# Editing a minibinder against a Sphingomonas DUF2147 protein

The target is a DUF2147 domain-containing protein from Sphingomonas, and the sequence used here may be a single domain of it.

Target sequence: MPLTVSLILAFVAAQPAQHAPIEGLWKNPIGSAIIAVAPCGNAYCGKVVWASARGQREVAKTTSHVVGTAVLTGVKPKANGWVGKLFIPDDNIHVSAKLQLLSATQLKLTGCGLAGLICRSQIWTRTEEPLPASN

The site is built largely from strands and loops, with greasy side chains lying among charged ones. The binder is a 94-residue minibinder with a loop at its N-terminus, followed by helices.

Starting binder: GSFFEALASLSEEEEPDEVRLERRLIRLYHRLKRAPAGSREARRIIRRLRYYIRRLRRLVANQQNPSPFQFSQGENYARAIKALRELIRRHRRQ

A model of the two together, with the target as the first chain:
Amino acid sequence: MPLTVSLILAFVAAQPAQHAPIEGLWKNPIGSAIIAVAPCGNAYCGKVVWASARGQREVAKTTSHVVGTAVLTGVKPKANGWVGKLFIPDDNIHVSAKLQLLSATQLKLTGCGLAGLICRSQIWTRTEEPLPASN
Amino acid sequence: GSFFEALASLSEEEEPDEVRLERRLIRLYHRLKRAPAGSREARRIIRRLRYYIRRLRRLVANQQNPSPFQFSQGENYARAIKALRELIRRHRRQ
Repeated sequence: MPLTVSLILAFVAAQPAQHAPIEGLWKNPIGSAIIAVAPCGNAYCGKVVWASARGQREVAKTTSHVVGTAVLTGVKPKANGWVGKLFIPDDNIHVSAKLQLLSATQLKLTGCGLAGLICRSQIWTRTEEPLPASN
Repeated sequence: GSFFEALASLSEEEEPDEVRLERRLIRLYHRLKRAPAGSREARRIIRRLRYYIRRLRRLVANQQNPSPFQFSQGENYARAIKALRELIRRHRRQ
């Protein structure tokens, strides 16, 4: 019986992090990209898992392989949502990010530039479908 | 485009004037932060920032009977202008 206590503590310490509600696949408003939000070290990341042919062309100058690009990094819980960093490949800049779930299927992504003082938002939609074939 | 343009292939011609102005200021802010102090590049960026700061101030000043959103946005623009002026001062080695 004493071995069970030690094993239980070791398993608890080694278990993966719990799923956060922001995890999953999210499609941008015009439908040109899908990002996967998942654990990434001690935070969450959002990586591009699919982009339309137009979306790939738009970032070709700064990103040769847009699929795999981490556009959200360092995403951590804070107060009423999540905060992190958003990479904007078109301008090759990083801005602060805020993420808020408006519902199970709607994620409000806010990017704030200029020391966090100028902000704009998009509503990304959860998608459950398999990723489209390569276009 | 917006600062999400790489993920949303929208034409710049569809952006409101204030969004286009914000994008230009954000880009110039980041470029100035990376530019060497006193450089020719920094001086060019500062001239463009001063032009766009004036345009942003006119936009805020021309808002009559602002909604609560427009008022809050104008306060954020004022703070952004203050941050831009501080960055400019640091580059001029004042």

All structures and binding outcomes here come from computation, and none is measured.

At the start, the binder's first and third helices rest on the target's Leu114, Leu117 and Ile118. Binder Glu22 forms a salt bridge with target Arg120, and binder Arg23 and Arg27 pair with target Asp91. Each design edits the parent sequence, meaning the best binder so far, and is compared with it.

## The N-terminal loop

After Phe3→Ser + Phe4→Leu + Ser9→Phe, does predicted binding go down?

Result: No, it stays about level, and the parent sequence is kept. Neither original phenylalanine is firmly engaged, so there seems little to lose. The new Phe9 lies against target Leu86 and makes a backbone hydrogen bond to target Gln122, without net benefit.

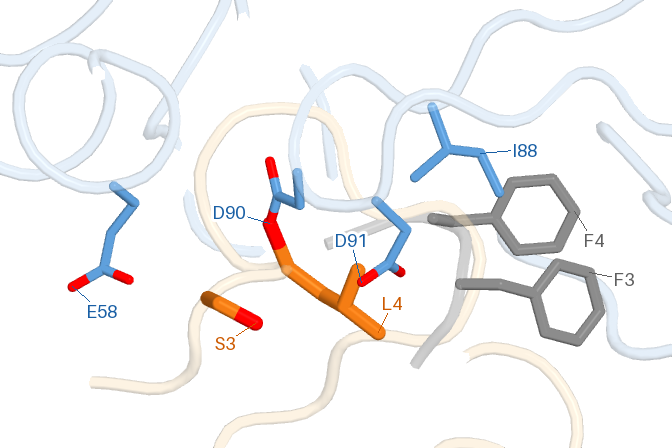
Phe3→Ser + Phe4→Leu near target Glu58, Ile88, Asp90 and Asp91, with the old binder overlaid on the new pose, old side chains gray, new ones orange and target residues blue. These views use one predicted model apiece and draw its polar contacts as dashes; the text goes by what most predictions agree on, which may be fewer bonds.

Is Ala8→Val favourable or unfavourable for predicted binding?

Result: Neither; it looks neutral and is not kept. This loop position trades a glancing contact with target Gln122 for equally faint ones with Ile88 and Asp91, although binder Ala6 now reaches Gln122.

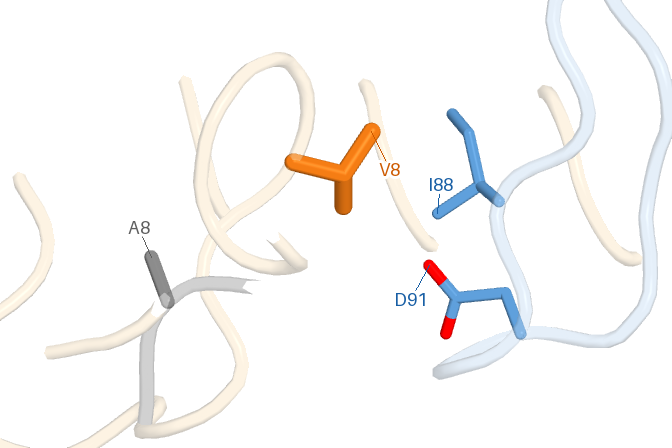
Ala8→Val near target Ile88 and Asp91, with the old binder overlaid on the new pose.

How does Phe3→Ile + Phe4→Thr + Val19→Gln bind compared with the parent sequence?

Result: It is predicted to bind far more weakly and is dropped. No reliable bound arrangement emerges. Phe3, Phe4 and the first helix's Val19 have at most fleeting contacts beforehand, so these do not explain the loss.

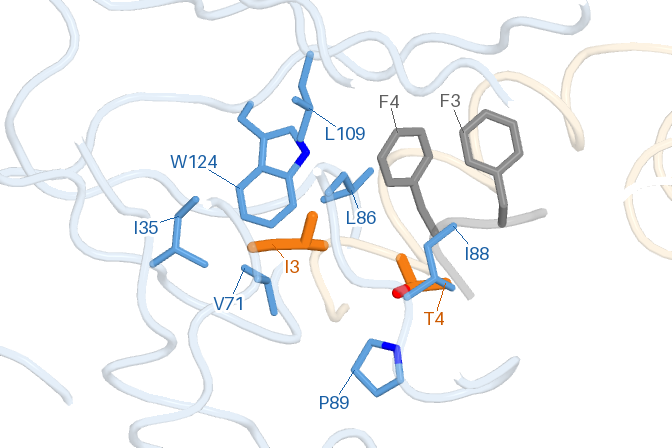
Phe3→Ile + Phe4→Thr placed on the parent's pose, near target Leu86, Ile88 and Trp124.

Does Phe3→Leu + Phe4→Glu + Ala6→Asp leave the target more firmly bound?

Result: No, far less firmly in the prediction, with no dependable pose, and it is discarded. The replaced residues scarcely engage the target. Two added acids might be repelled by the target's Asp90 and Asp91, but no edit is tested separately.

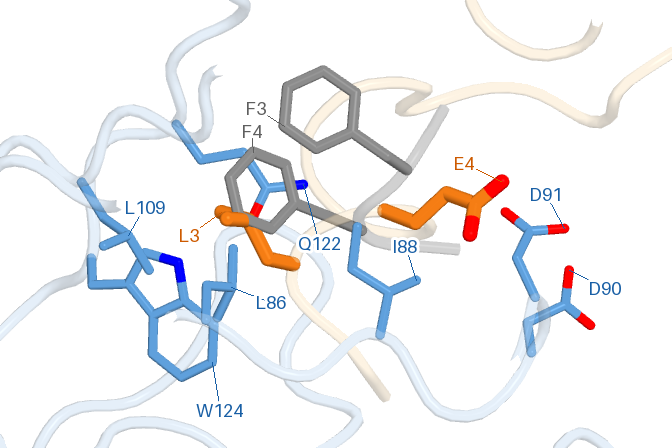
Phe3→Leu + Phe4→Glu placed on the parent's pose, near target Ile88, Asp90 and Asp91.

## The loop and the helical face

Does Phe3→Met + Ser9→Ala + Leu84→Pro strengthen or weaken the complex?

Result: It is predicted to weaken it greatly and is set aside; the binder cannot be placed with confidence. Of the three replaced residues, only Leu84 has a steady partner, target Leu114. Proline disrupts backbone hydrogen bonding and may distort the third helix, making it a plausible but unproven cause.

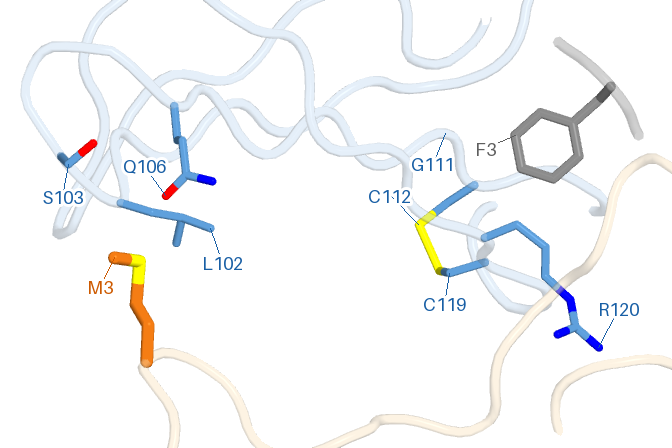
Phe3→Met placed on the parent's pose, near target Gly111, Cys119 and Arg120.

After Leu7→Phe + Ala8→Val + His30→Asn, does predicted binding fall?

Result: No, it rises, and this becomes the parent sequence. The binder shifts position. Where Leu7 only grazes target Trp124, Phe7 settles against Ala33, Val66 and Pro89, a nonpolar patch suited to an aromatic ring. Val8 now meets target Ile30, Ser32 and Arg54. In the first helix, position 30 gives up target Ile93 for a light touch on His94, and Ile26 leaves target Ile118. Better anchoring of the loop is a reasonable inference, though the edits share the credit.

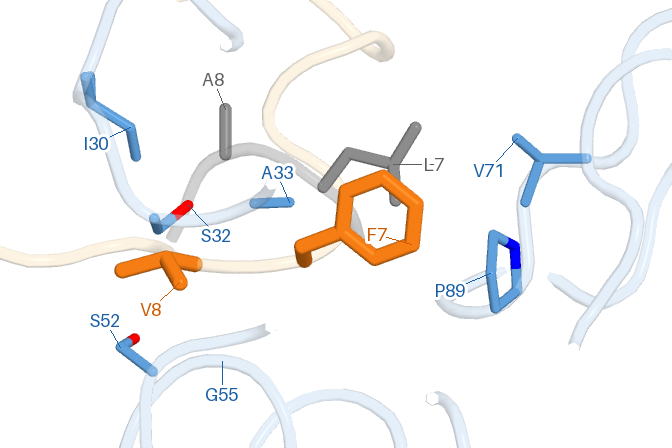
Leu7→Phe + Ala8→Val beside target Ile30, Ser32, Ala33 and Pro89.

Is Ala83→Val favourable or unfavourable?

Result: Favourable for predicted binding, and it is carried forward. On the third helix, alanine only brushes target Leu117, whereas valine rests against Leu114. Binder Ile26 also regains target Ile118. The two extra methyl groups probably fill space beside this greasy part of the target.

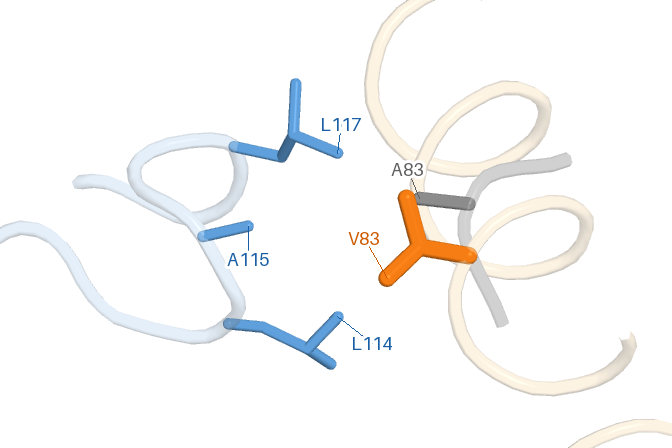
Ala83→Val beside target Leu114, Ala115 and Leu117.

How does Phe4→Leu + Glu22→Ala + Arg79→Val compare with the parent sequence?

Result: Its expected binding is far weaker, with no trustworthy pose, and it is not kept. In this parent, Phe4 lies against target Leu86, Leu109 and Gln122. Glu22 touches target Ile118 and pairs with Arg120, while Arg79 leans on target Leu117. Shrinking all three and removing a salt bridge may cost too much at once.

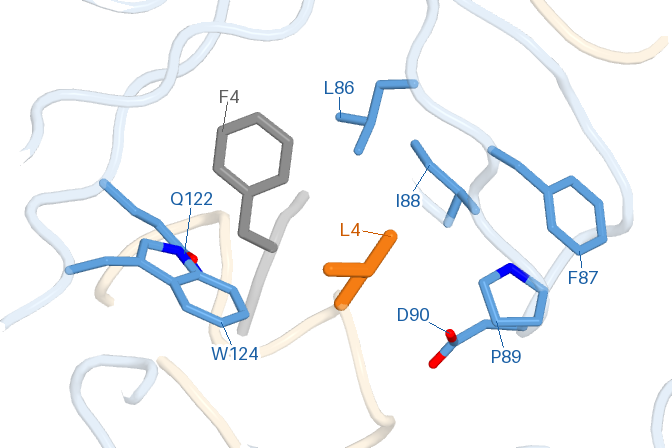
Phe4→Leu near target Leu86, Ile88, Gln122 and Trp124.

Does Ser2→Ile hold the target more firmly?

Result: No, about as firmly in the prediction, so serine stays. Isoleucine cannot make serine's side-chain hydrogen bonds, and the bond to target Gln122 disappears, leaving faint contacts with Gln122 and Asp90. Binder Glu5 also leaves target Ile30. Neither interaction appears decisive.

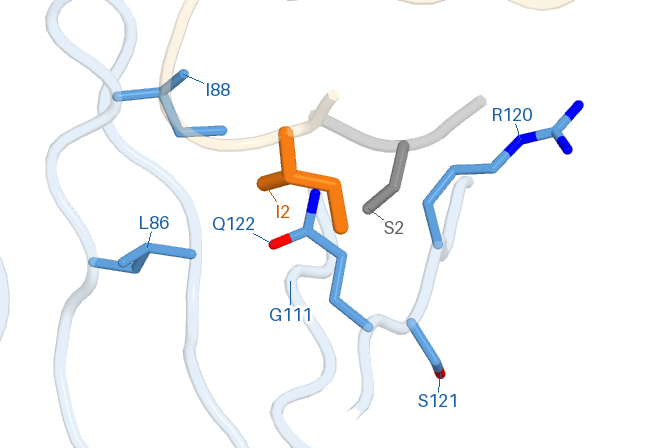
Ser2→Ile near target Arg120, Ser121 and Gln122, with the old binder overlaid on the new pose.

Does Gly1→Ser + Glu22→Tyr + Leu84→Val strengthen or weaken the complex?

Result: It weakens the modelled complex greatly and is dropped. Tyr22 lies on target Leu114 and Ile118 but loses the salt bridge to Arg120, and the shorter Val84 hardly reaches Leu114. Position 1 remains peripheral. As the pose moves, Phe3 finds new partners, but binder Ile26 and Tyr77 leave target Ile118, and Ala80 leaves Leu114. A loosened helical face may account for the decline.

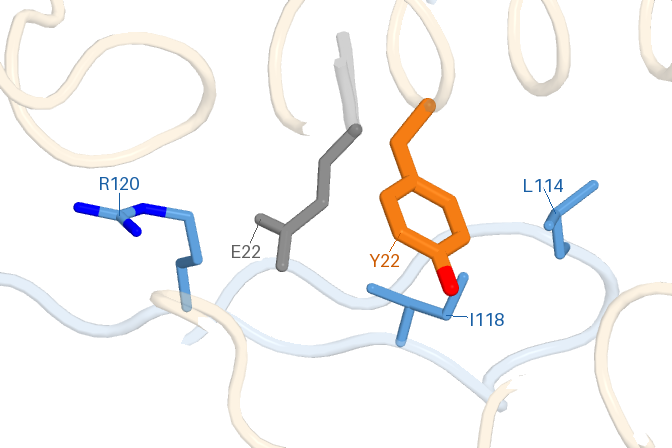
Glu22→Tyr beside target Leu114, Ile118 and Arg120.

## Around the target's Asp90 and Asp91

After Phe3→Met + Phe7→Met + Arg23→Tyr, does predicted binding go down?

Result: No, it holds roughly level, and the parent sequence remains. Position 3 leaves target Ile88 and Arg120 and skims the Ala33 and Pro89 patch that Phe7 vacates, while Met7 moves to target Gln122. Tyr23 exchanges the salt bridge with target Asp91 for contact with Ile93. Flexible, nonpolar methionines may let the loop rearrange at little cost.

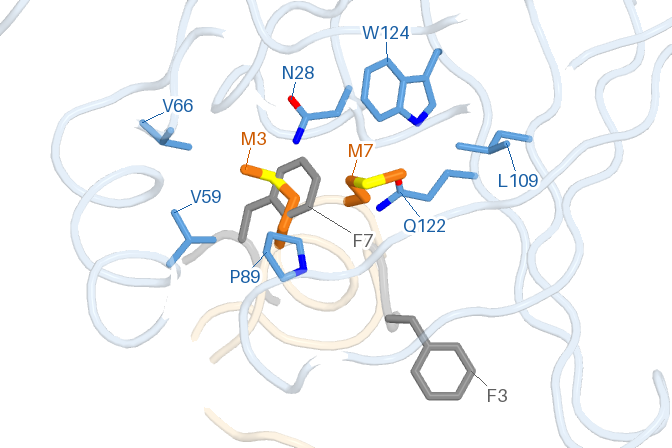
Phe3→Met + Phe7→Met near target Val66, Pro89 and Gln122, with the old binder overlaid on the new pose.

Is Glu5→Arg + Ala6→Ile + Ser9→Gln favourable or unfavourable?

Result: Favourable in the prediction, making it the new parent sequence. Position 5, previously on target Ile30, now lies along Asp90 and forms a salt bridge with Asp91. Position 6 goes from resting on target Asp90 to bonding with it through the backbone, while its larger side chain meets Ile88 and Trp124. Gln9 firms up a faint contact with target Glu58.

Binder Phe3 and Phe4 gain partners too, although Ile26 and Arg23 lose some packing. Matching positive charge to acids and hydrocarbon to greasy surface probably helps, but no single edit can be credited.

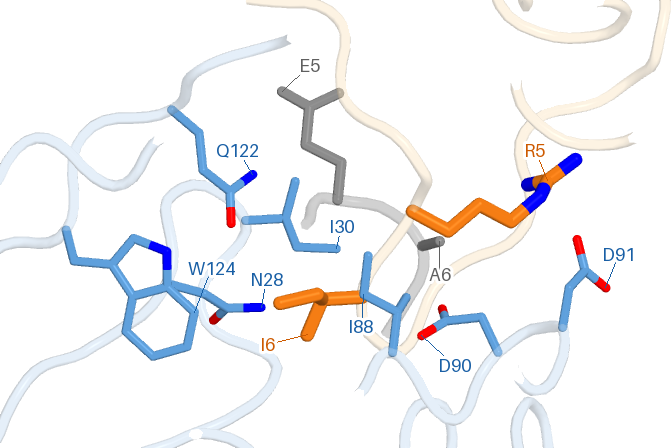
Glu5→Arg + Ala6→Ile beside target Ile88, Asp90, Asp91 and Trp124.

How does Phe3→Gly + Phe4→Gln + Arg5→Gly bind relative to the parent sequence?

Result: More weakly, by prediction, and it is discarded. In this parent, Phe3 covers target Leu86, Gly111 and Arg120 through Gln122, and Phe4 covers Ile88 and Ile118 through Arg120. Neither replacement keeps a steady contact, and Gly5 loses the salt bridge. The pose shifts, with Ile6 and Phe7 also losing partners. Regained contacts on the first helix apparently cannot make up for the loosened loop.

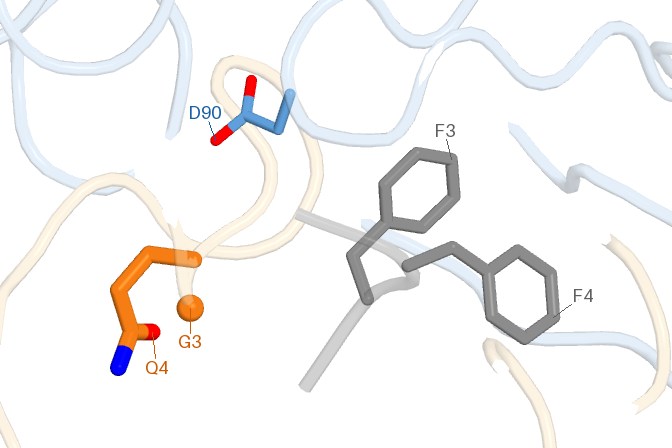
Phe3→Gly + Phe4→Gln near target Asp90, with the old binder overlaid on the new pose.

Does Phe3→Tyr + Arg5→Lys + Ala80→Glu leave the target more firmly bound?

Result: No, it is predicted to be far less firmly bound, and the edits are dropped. In a shifted pose, Tyr3 has no stable partner, and Lys5 still touches target Asp90 but lacks the bridge to Asp91. Phe4 and Phe7 also lose contacts. Glu80 keeps alanine's neighbours, target Leu114, Leu117 and Ile118, so it places a charge against hydrocarbon. Any of these changes could contribute.

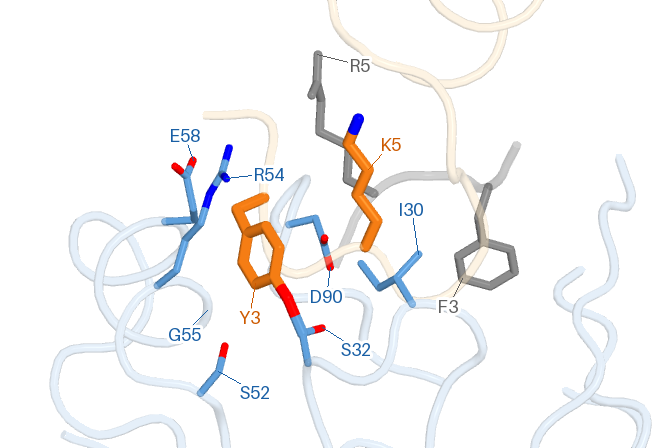
Phe3→Tyr + Arg5→Lys near target Arg54, Glu58 and Asp90, with the old binder overlaid on the new pose.

## The first helix and the loop's aromatic contacts

Does Phe4→Gln + Val19→Ile + Arg23→His strengthen or weaken the complex?

Result: It weakens the predicted complex and is not kept. Polar Gln4 leaves the ring's site around target Ile88 and Ile118 for Arg54 and Glu58. Ile19 touches target Arg120 as valine does, and His23 replaces the salt bridge to target Asp91 with a hydrogen bond. The pose moves and Phe3 loses much of its packing, which may outweigh new contacts at binder Ile6 and Ile26.

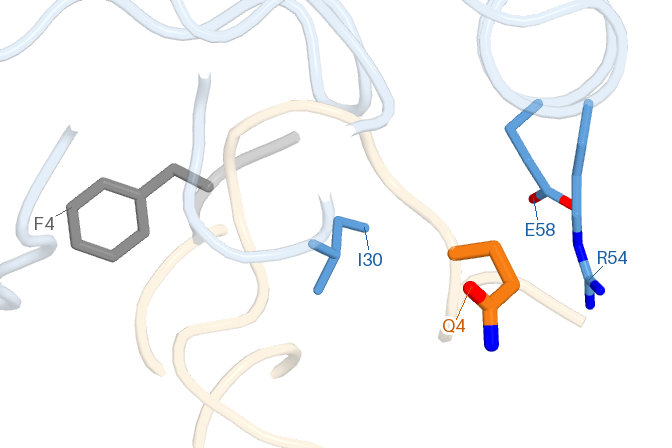
Phe4→Gln near target Ile30, Arg54 and Glu58, with the old binder overlaid on the new pose.

With Arg23→His alone, does predicted binding go down?

Result: Yes, it does, so arginine stays. Histidine, shorter and mostly uncharged, still touches target Ile93 and hydrogen-bonds to Asp91, but the salt bridge is gone. The pose shifts, and binder Phe3 again leaves target Leu86, Gly111 and Arg120, so this edit suffices for that loss. Because Tyr23 is tolerated in an earlier combination, the cost may reflect how this parent is seated as much as the missing charge.

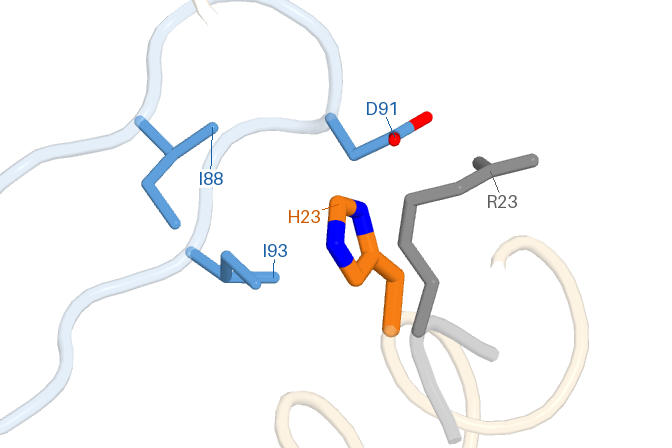
Arg23→His beside target Ile88, Asp91 and Ile93.

Is Phe7→Asn favourable or unfavourable?

Result: Unfavourable for predicted binding, and phenylalanine stays. The ring sits among target Ala33, Val48, Gly55, Val59, Val66 and Pro89, and its backbone bonds to Asp90. Small, polar asparagine keeps none of these contacts. The binder shifts, and Phe4 trades target Ile88 and Ile118 for Trp124. With methionine tolerated in an earlier combination, the likely need is nonpolar bulk.

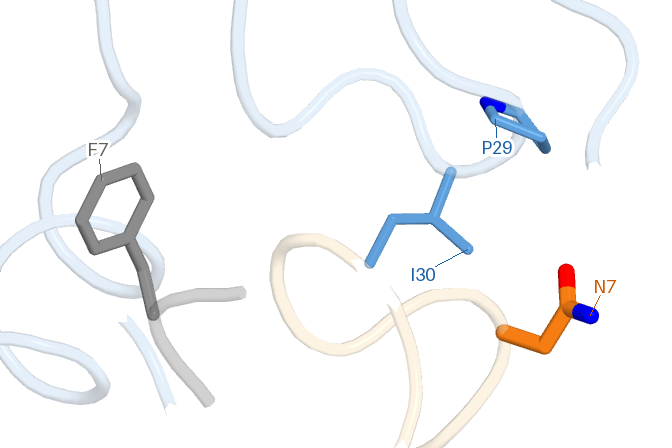
Phe7→Asn near target Pro29 and Ile30, with the old binder overlaid on the new pose.

## The whole interface

The best design carries Glu5→Arg + Ala6→Ile + Leu7→Phe + Ala8→Val + Ser9→Gln + His30→Asn + Ala83→Val. It is predicted to bind far better than the starting binder, with a confidently modelled interface.

Final binder: GSFFRIFVQLSEEEEPDEVRLERRLIRLYNRLKRAPAGSREARRIIRRLRYYIRRLRRLVANQQNPSPFQFSQGENYARAIKVLRELIRRHRRQ

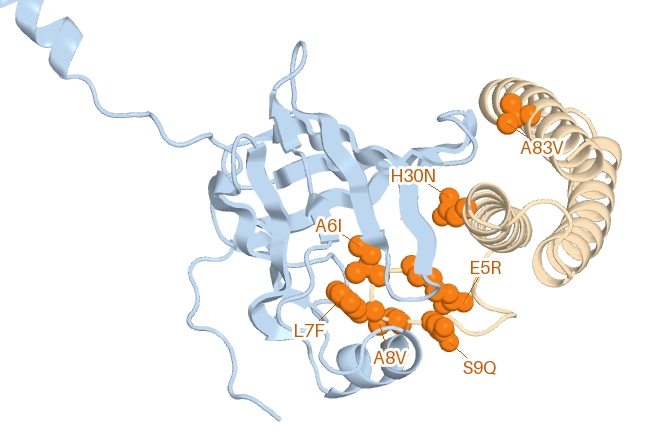
The whole final complex, with the target pale blue, the binder pale orange and side chains that differ from the start shown as orange spheres.

The predictions favor a binder whose N-terminal loop grips the target alongside its helices. They favor a large nonpolar side chain at binder position 7, facing target Val59, Val66 and Pro89. In the best design, Phe3, Phe4 and Ile6 add packing around target Leu86, Ile88 and Trp124, and the backbone of residues 6 to 8 hydrogen-bonds to target Asp90.

On the helices, they favor nonpolar residues against target Leu114 through Ile118: binder Ile26, Ala80, Leu84 and Val83, the last supported by a single edit. Charges are best matched, with binder Arg5 and Arg23 facing target Asp91 and binder Glu22 facing target Arg120.

In the best design, the predictions argue directly against asparagine at binder position 7 and histidine at 23. On the weaker evidence of combined edits, they also discourage small or polar replacements for Phe3 and Phe4, added acids in the loop or at position 80, loss of Glu22, and proline or valine at position 84.